The target is bacterial adenosylcobinamide kinase.

Target sequence: MGSVTLVTGGVRSGKSAYALALANQYPAPLRRFLIATGQALDDEMRERIARHRATRPADFETVEEPLELGAALSAIGNRADIAVLDCLTLWISNLLGQGLSDSAILSQADLLASALQSASFPVVVVSDEVGWGIVPENQLARRFRDLLGWTNQKVAAIADSVVLMVAGCQMRLK

Starting minibinder: SPLAALYQKQVDEVEASDADDDDKEKALSMLLVFVQHPEFFAKAAAGGEIPDDPAGREAAMVEALEVLYQLIKDLLLN

Folding the sequences together gives this model.
């Protein structure tokens, strides 16, 4: 069915820009979707987030879904030629905000991996690389790092391609 | 309140940073998740219960927001 590509990297690595560029390089005409995991819950913050979103290419249809990523992929269905899922980092943050246990969060990551494999269109998944810096002293920060790292491994395991972005350059890991 | 003041300071610091618009959006979204669940994150950062009195609860929430913001800087801004 559709391919799965994981694009990961550090701060200012170019990972989001590369993910969008991949989606734009498919033959036209393309119906491009962006699954955005960010939330905008109060009016002032909504305006700030909207301002930053307005710099995105206008040829993507945005689906805002902070939690139910499998359902979002299913609802898009045959309407997409390609989707960008941006990003796992915020998704883990959103799941923590729901008060889920580690095991429940990792079960959700397994369900996402299955949904990505089942999608009938290519999906480019954006995440952040963790674990190369200093180990955080606080347990919440360590918990977040561990959950994101494990989620990245689950998606990478089923991905057809894994790309690490370093300084705007692509390194193909898989 | 001290929590609200810190939150606004951190939002302002994100906007003033040289991160790209995508990373700023992500940073602001993570700050939003915290302010919707400040007691949960305070307990998570403390590893258990937090003080019951209002001043103690506020201090615990402020500390958790500091921890979360350091995480945001490490992942998205620095």
């Amino acid at each position: 069915m559709g391919s799965v590509t994981l694009v990961t990297g550090g701060v200012r690595s170019g990972k989001s820009a590369y993910a969008l560029a991949l989606a734009n390089q498919y033959p036209a005409p393309l119906r491009r979707f962006l699954i955005a995991t960010g939330q905008a819950l109060d009016d002032e913050m909504r305006e700030r987030i909207a301002r930053h979103r307005a710099t995105r290419p206008a040829d993507f249809e945005t689906v805002e879904e902070p939690l139910e990523l499998g359902a979002a992929l299913s609802a898009i269905g045959n309407r997409a030629d390609i989707a960008v899922l941006d990003c796992l980092t915020l998704w883990i943050s959103n799941l923590l905000g729901q008060g889920l246990s580690d095991s429940a969060i990792l079960s959700q990551a397994d369900l996402l991996a299955s949904a990505l494999q089942s999608a009938s269109f290519p999906v480019v998944v954006v995440s952040d690389e963790v674990g190369w810096g200093i180990v955080p002293e606080n347990q919440l920060a360590r918990r977040f790092r561990d959950l994101l790292g494990w989620t990245n491994q689950k998606v990478a395991a089923i991905a057809d391609s894994v790309v690490l972005m370093v300084a705007g350059c692509q390194m193909r890991l898989k | 309140s001290p929590l609200a003041a810190l939150y606004q300071k951190q939002v302002d610091e994100v906007e003033a940073s040289d991160a790209d618009d995508d990373d700023k959006e992500k940073a602001l979204s993570m700050l939003l998740v915290f302010v919707q669940h400040p007691e949960f994150f305070a307990k998570a950062a403390a590893g258990g219960e937090i003080p019951d009195d209002p001043a103690g609860r506020e201090a615990a929430m402020v500390e958790a927001l500091e921890v979360l913001y350091q995480l945001i800087k490490d992942l998205l801004l620095n």

All structures and binding outcomes here are computed predictions, and none has been measured in an experiment.

Grafting Ser29 to Leu onto the starting binder, our first reference, improves its predicted grip on the target. In the binder's second helix, Ser29 touches only target Leu90. Leucine keeps that contact and also reaches target Gly38 and Ile49, so it probably fills a greasy space that a small polar side chain leaves open. Binder Val33 also picks up target Asn94, while hydrogen bonds to target Thr55 and Ser16 drop out. This variant becomes the reference.

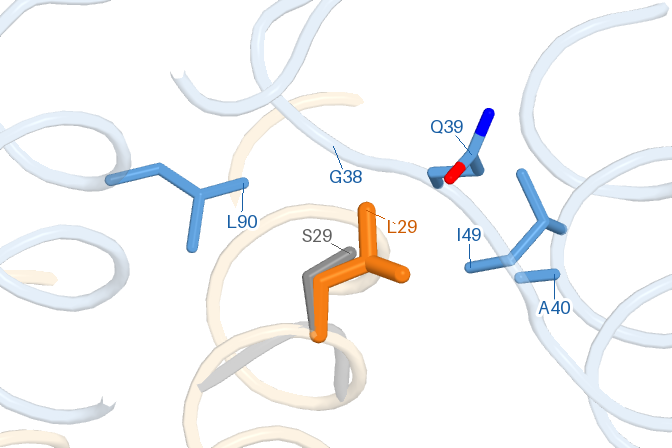
Ser29 to Leu, with the old side chain in gray, the new one in orange, and target Gly38, Gln39, Ala40, Ile49 and Leu90 in blue. Here and below, any dashes link polar atoms that lie close in one sampled model; the text goes by what most predictions agree on, which may be fewer bonds.

Set against the reference, the variant with Asp18 to Glu, Leu29 to Thr and Val67 to Thr is predicted to bind far worse. In the reference, these binder positions hold a salt bridge to target Arg12, the packing around target Ile49 and Leu90, and a contact with target Asn138, respectively. The variant cannot be placed reliably on the target, so there are no new contacts to read. Losing the leucine is a plausible cause, but it isn't tested alone.

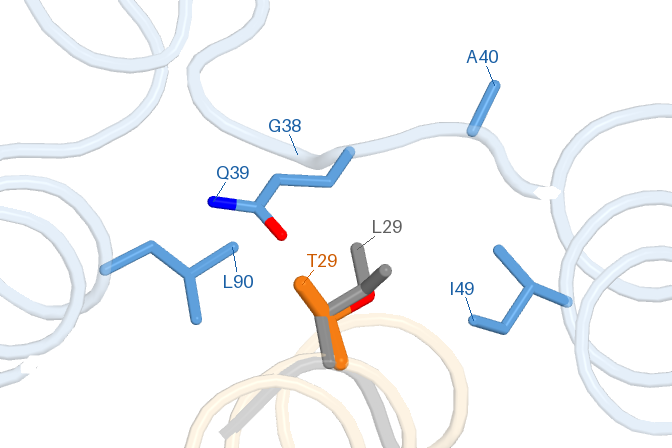
Leu29 to Thr, with target Gly38, Ile49 and Leu90.

If His37 to Asn is introduced, binding is expected to stay about the same. Both side chains hydrogen-bond from this binder loop to the backbone of target Gly97. Only histidine also packs against that glycine, which suggests the packing adds little. The reference keeps His37.

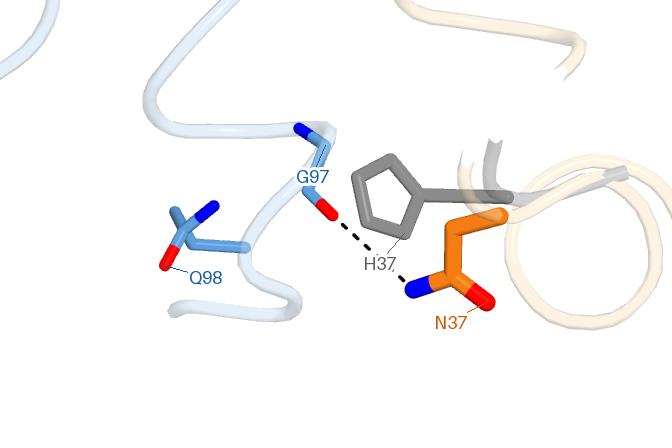
His37 to Asn, with target Gly97 and Gln98.

Adding Val35 to Lys and Leu71 to Ile tightens the modelled grip. Val35, in the second helix, has no stable partner, whereas lysine forms a salt bridge with target Asp42. In the fourth helix, Leu71 touches only target Phe144, and isoleucine extends that to Leu140 and Ala141. Either the charge pairing or the fit against this nonpolar patch could account for the gain, and both changes go into the reference.

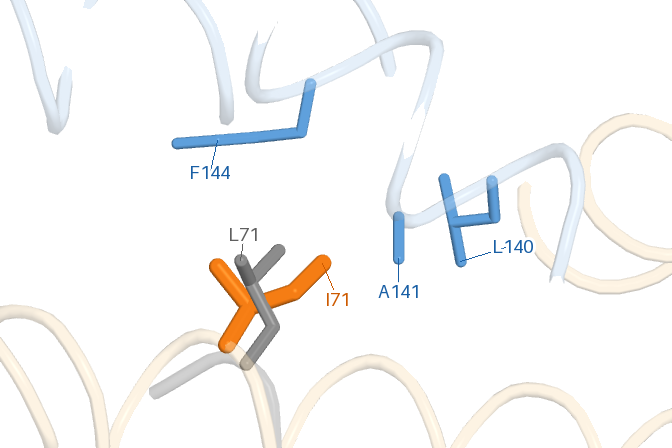
Leu71 to Ile, with target Leu140, Ala141 and Phe144.

The variant with Phe41 to Tyr and Leu77 to Met is inferior to the reference in predicted binding. In the third helix, tyrosine keeps the ring's contacts with target Leu96, Gly97 and Leu140 and adds hydrogen bonding to Ser93. Binder residue 77 still bonds to target Arg12 through its backbone. The contacts don't explain the loss, though burying a hydroxyl can cost more than its new bonds repay.

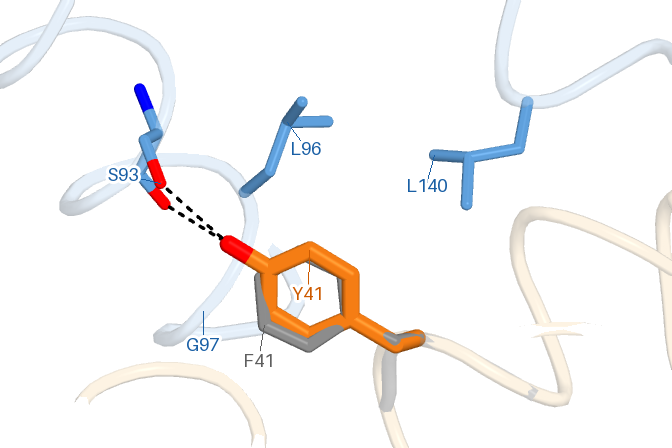
Phe41 to Tyr, with target Ser93, Leu96, Gly97 and Leu140.

If Leu75 to Gln and Leu77 to Tyr go in together, the computed verdict is weaker binding. At the end of the fourth helix, Leu75 rests against target Phe144, and the backbone of Leu77 bonds to target Arg12. Both interactions disappear, leaving the new side chains just brushing the surface around target Val11. A polar amide is probably a poor substitute for leucine beside an aromatic ring, but either change could be responsible.

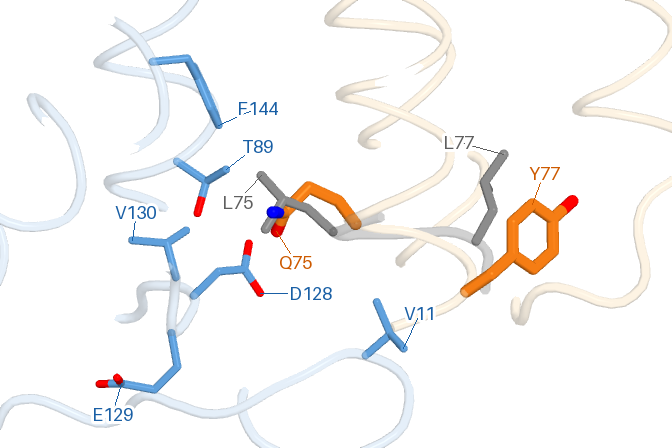
Leu75 to Gln and Leu77 to Tyr, with target Val11, Thr89, Asp128, Val130 and Phe144.

Putting Asp12 to Glu, Ala64 to Leu and Leu77 to Phe on the reference greatly loosens its predicted grip. In the first helix, Asp12 forms a salt bridge with target Arg48, which glutamate fails to keep despite having the same charge. Phe77 only grazes target Val11 and, like the tyrosine before it, loses the backbone bond to Arg12, so a ring here may displace the helix end. Leu64 gains packing against target Leu140, evidently too little to compensate.

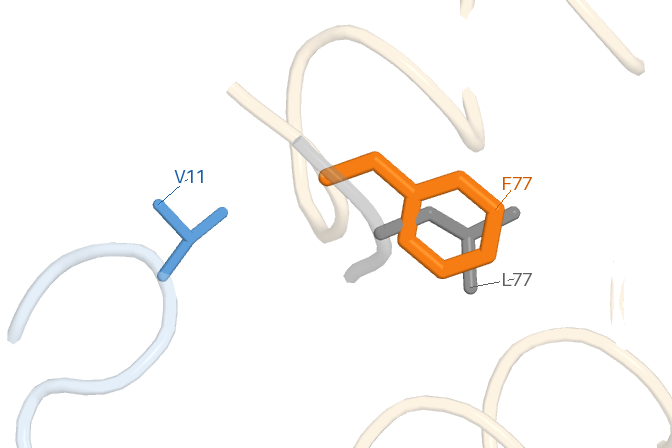
Leu77 to Phe, with target Val11.

Compared with the reference, the variant with Val11 to Glu, Asp18 to Trp and Met30 to Tyr is far inferior in modelled binding. Binder residue 11 trades packing against target Arg48 for a salt bridge with it and a contact with Met45. In the loop, Trp18 loses the aspartate's faint contact with target Arg12. Met30, in the second helix, lies against target Leu90, Ser93 and Phe144; tyrosine gains Thr89 and a bond to the Leu90 backbone but gives up Phe144. Flexible methionine may fit here better than a rigid ring, although the other changes could share the blame.

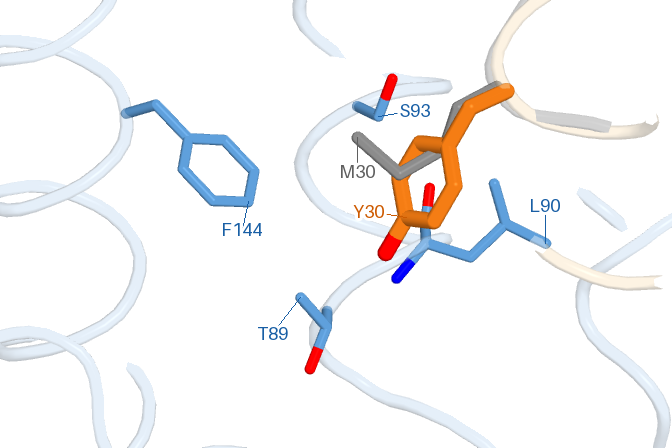
Met30 to Tyr, with target Thr89, Leu90, Ser93 and Phe144.

If Leu28 to Tyr and Gly47 to Arg are introduced, binding is predicted to suffer. Leu28, in the second helix, sits against target Met45 and Ile49. Tyrosine keeps Met45 but leaves Ile49 for the more polar Arg48 and His52. Binder loop residue 47 hardly reaches target Gln139 in either form, so the lost nonpolar fit is the more visible explanation, though replacing a loop glycine can carry its own cost.

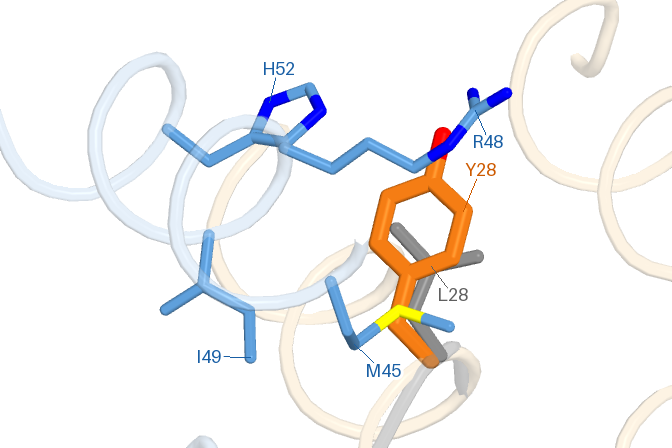
Leu28 to Tyr, with target Met45, Arg48, Ile49 and His52.

Grafting on Asp12 to Tyr, Gln36 to Leu and Ala45 to Ile weakens the computed grip by a wide margin. Neutral Tyr12 cannot keep the salt bridge to target Arg48, and binder residue 36 stays at the fringe of target Leu41. In the third helix, Ile45 touches target Leu140 just as alanine does, so its extra bulk finds no new partner. The lost charge pair or crowding at position 45 could each contribute.

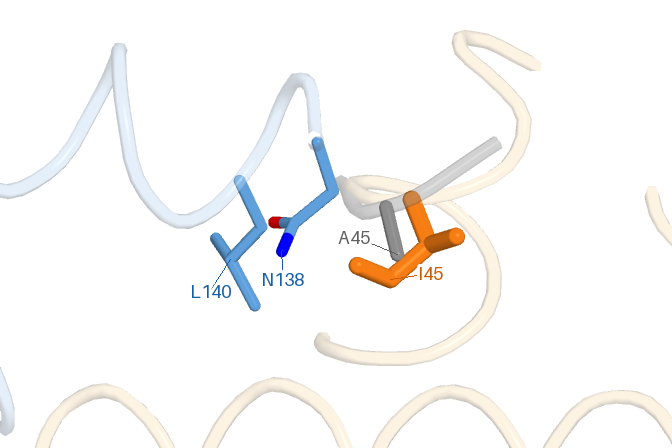
Ala45 to Ile, with target Asn138 and Leu140.

The variant with Ala45 to Val, Glu63 to Asp and Ile71 to Met falls far below the reference in predicted binding. Val45 keeps target Leu140 and adds a backbone bond to Gln139, while the shorter Asp63 loses a marginal contact with target Asn138. Met71 holds target Ala141 and Phe144 but lets go of Leu140. A branched replacement for Ala45 again accompanies a large loss, hinting that room is limited there, but no single change is isolated.

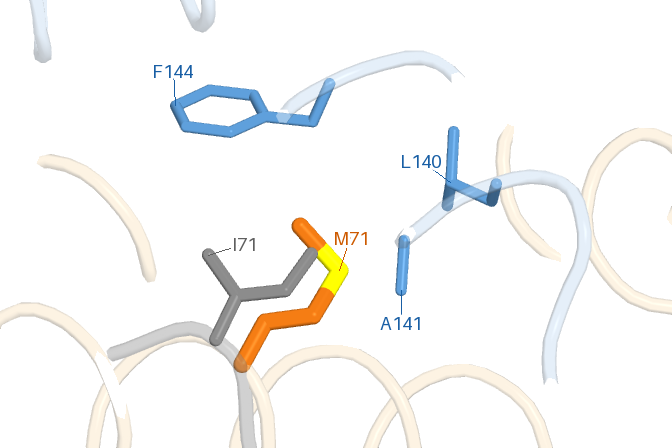
Ile71 to Met, with target Leu140, Ala141 and Phe144.

With Leu32 to Ile and Asn78 to Tyr, the expected result is essentially no change in binding. Leu32, in the second helix, touches target Ala40, Asp42 and Met45, and isoleucine retains only Met45. The binder's last residue skims target Val11 and Arg12 either way. New packing elsewhere, including binder Leu75 against target Val130, may offset the loss. Neither change is kept.

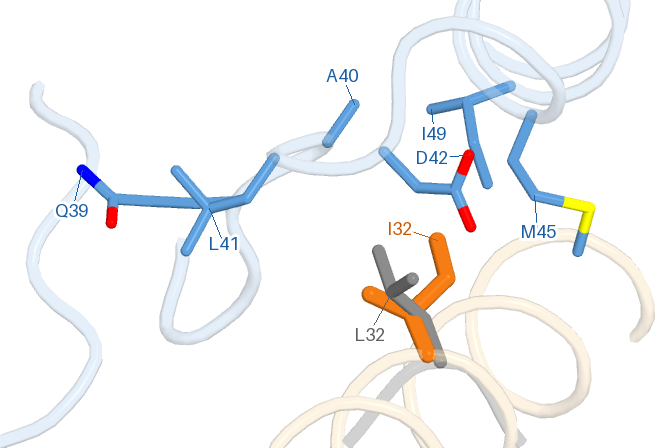
Leu32 to Ile, with target Ala40, Asp42 and Met45.

Adding Met30 to Tyr and Val67 to Ile sharply loosens the predicted grip. Tyr30 again gains target Thr89 and a bond to the Leu90 backbone at the expense of Phe144. In the fourth helix, Ile67 keeps target Asn138 and Leu140 but loses Ala141. Tyr30 has now fared badly in different company, which strengthens the case against it without proving it.

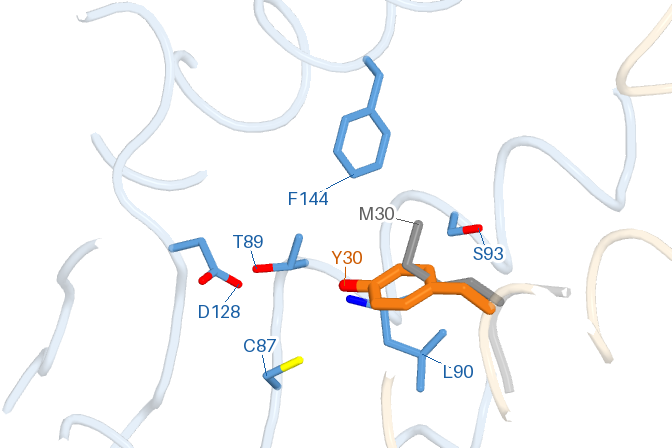
Met30 to Tyr, with target Cys87, Thr89, Leu90, Ser93, Asp128 and Phe144.

Set against the reference, the variant with Phe40 to Asn, Ala44 to Tyr and Leu68 to Phe is superior in predicted binding. In the third helix, Phe40 lies against target Gln98 and Gly99; asparagine keeps Gly99 and hydrogen-bonds to the Gly97 backbone. Ala44 reaches only target Leu140, whereas tyrosine also covers Leu96, Gly99 and Arg143 and bonds to the backbones of Leu96 and Leu100.

In the fourth helix, Leu68 has no lasting contact, but phenylalanine reaches target Leu140 and Phe144. Together the changes seem to give the target's exposed backbone polar partners while covering more of its nonpolar surface. The credit can't be divided, and all three enter the reference.

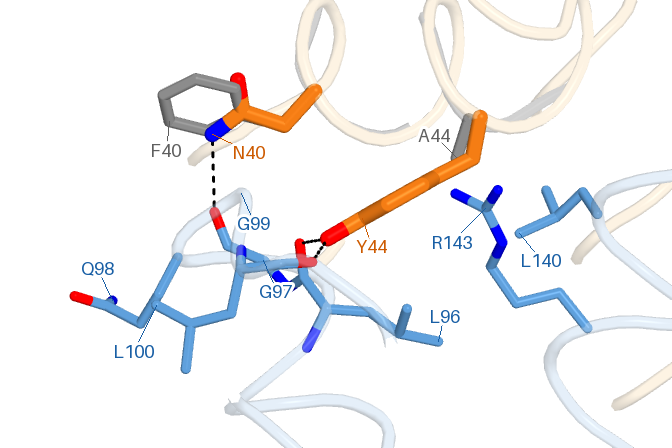
Ala44 to Tyr and Phe40 to Asn, with target Leu96, Gly97, Gly99, Leu100, Leu140 and Arg143.

If Gln36 to Leu, Asn40 to His and Gly47 to Glu are introduced, modelled binding stays about level. His40 preserves the bond to the target's Gly97 backbone, adds bonding to Gly99 and packs more broadly along that stretch. Leu36 now settles against target Leu41, while Glu47 only skirts the area around target Gln139. These extra contacts bring no clear benefit, and the reference stands.

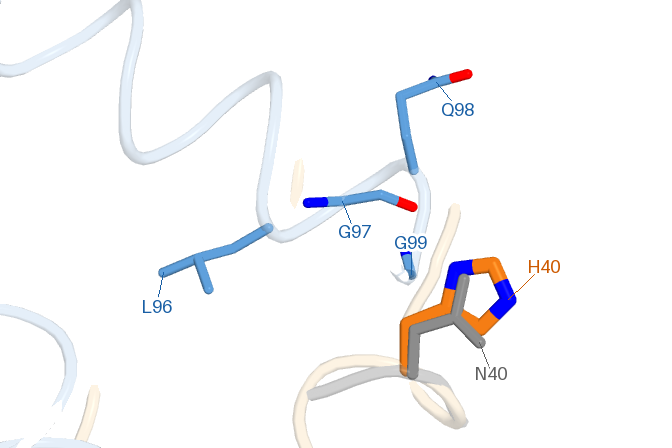
Asn40 to His, with target Leu96, Gly97, Gln98 and Gly99.

Grafting Lys43 to Ala and Leu76 to Phe onto the reference leaves its predicted grip practically unchanged. Binder residue 43, in the third helix, has no steady partner in either form. Leu76, in the fourth, lightly touches target Val11 and Asp128, and phenylalanine adds only a glancing contact with Thr89. Both positions look peripheral, and neither change is carried forward.

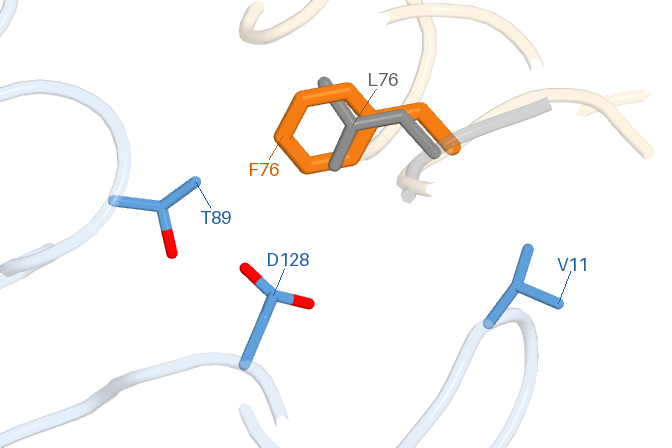
Leu76 to Phe, with target Val11, Thr89 and Asp128.

The Ile71 to Val variant is indistinguishable from the reference in computed binding. Valine keeps target Ala141 and Phe144 and loses Leu140, so that contact appears dispensable, at least with binder Tyr44 and Phe68 covering Leu140. This also cautions against blaming the earlier Met71 result on the same lost contact. Ile71 stays.

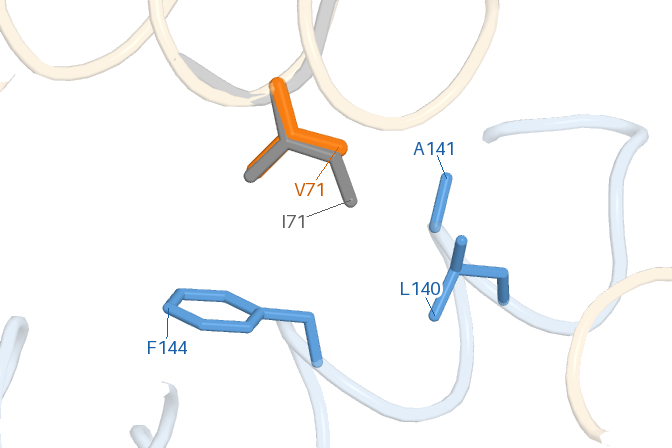
Ile71 to Val, with target Leu140, Ala141 and Phe144.

The best design overall carries Ser29 to Leu, Val35 to Lys, Phe40 to Asn, Ala44 to Tyr, Leu68 to Phe and Leu71 to Ile, and is predicted to bind far better than the start.

Final sequence: SPLAALYQKQVDEVEASDADDDDKEKALLMLLVFKQHPENFAKYAAGGEIPDDPAGREAAMVEALEVFYQIIKDLLLN

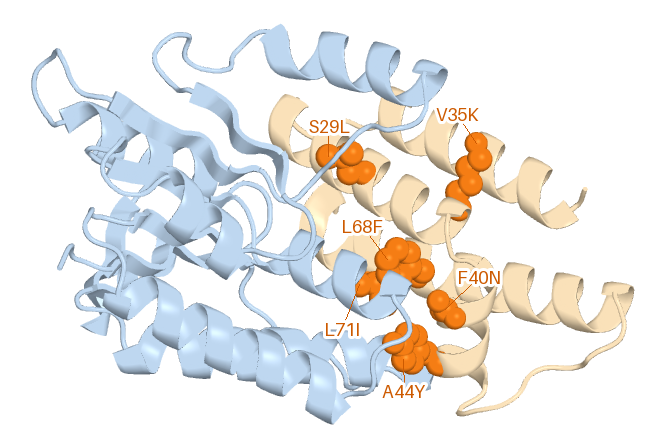
The final complex, with the target in pale blue, the binder in pale orange and the side chains that differ from the start as orange spheres.

For this target, the predictions favor a second helix with nonpolar, non-aromatic side chains at binder positions 28, 29, 30 and 32, facing target Met45, Ile49 and Leu90. Leucine at 29 has the clearest support, being the only gain tested alone. Around that core, the best design pairs binder Glu15 with target Arg48 and Arg51, binder Glu25 with target Arg53 and Arg56, and binder Lys26 and Lys35 with target Asp86 and Asp42, respectively.

They also favor covering the target's Leu96, Leu140 and Phe144 patch with binder Phe41, Tyr44, Phe68 and Leu75, plus isoleucine or valine at 71. The target backbone at Gly97 suits hydrogen-bonding side chains, with histidine or asparagine serving at binder positions 37 and 40.

The warnings all come from combined changes and are less certain. On the binder, the predictions favor keeping Asp12 and a small Ala45, and avoiding tyrosine at 28, 30 or 41, polar residues at 29 or 75, and aromatic rings at 77.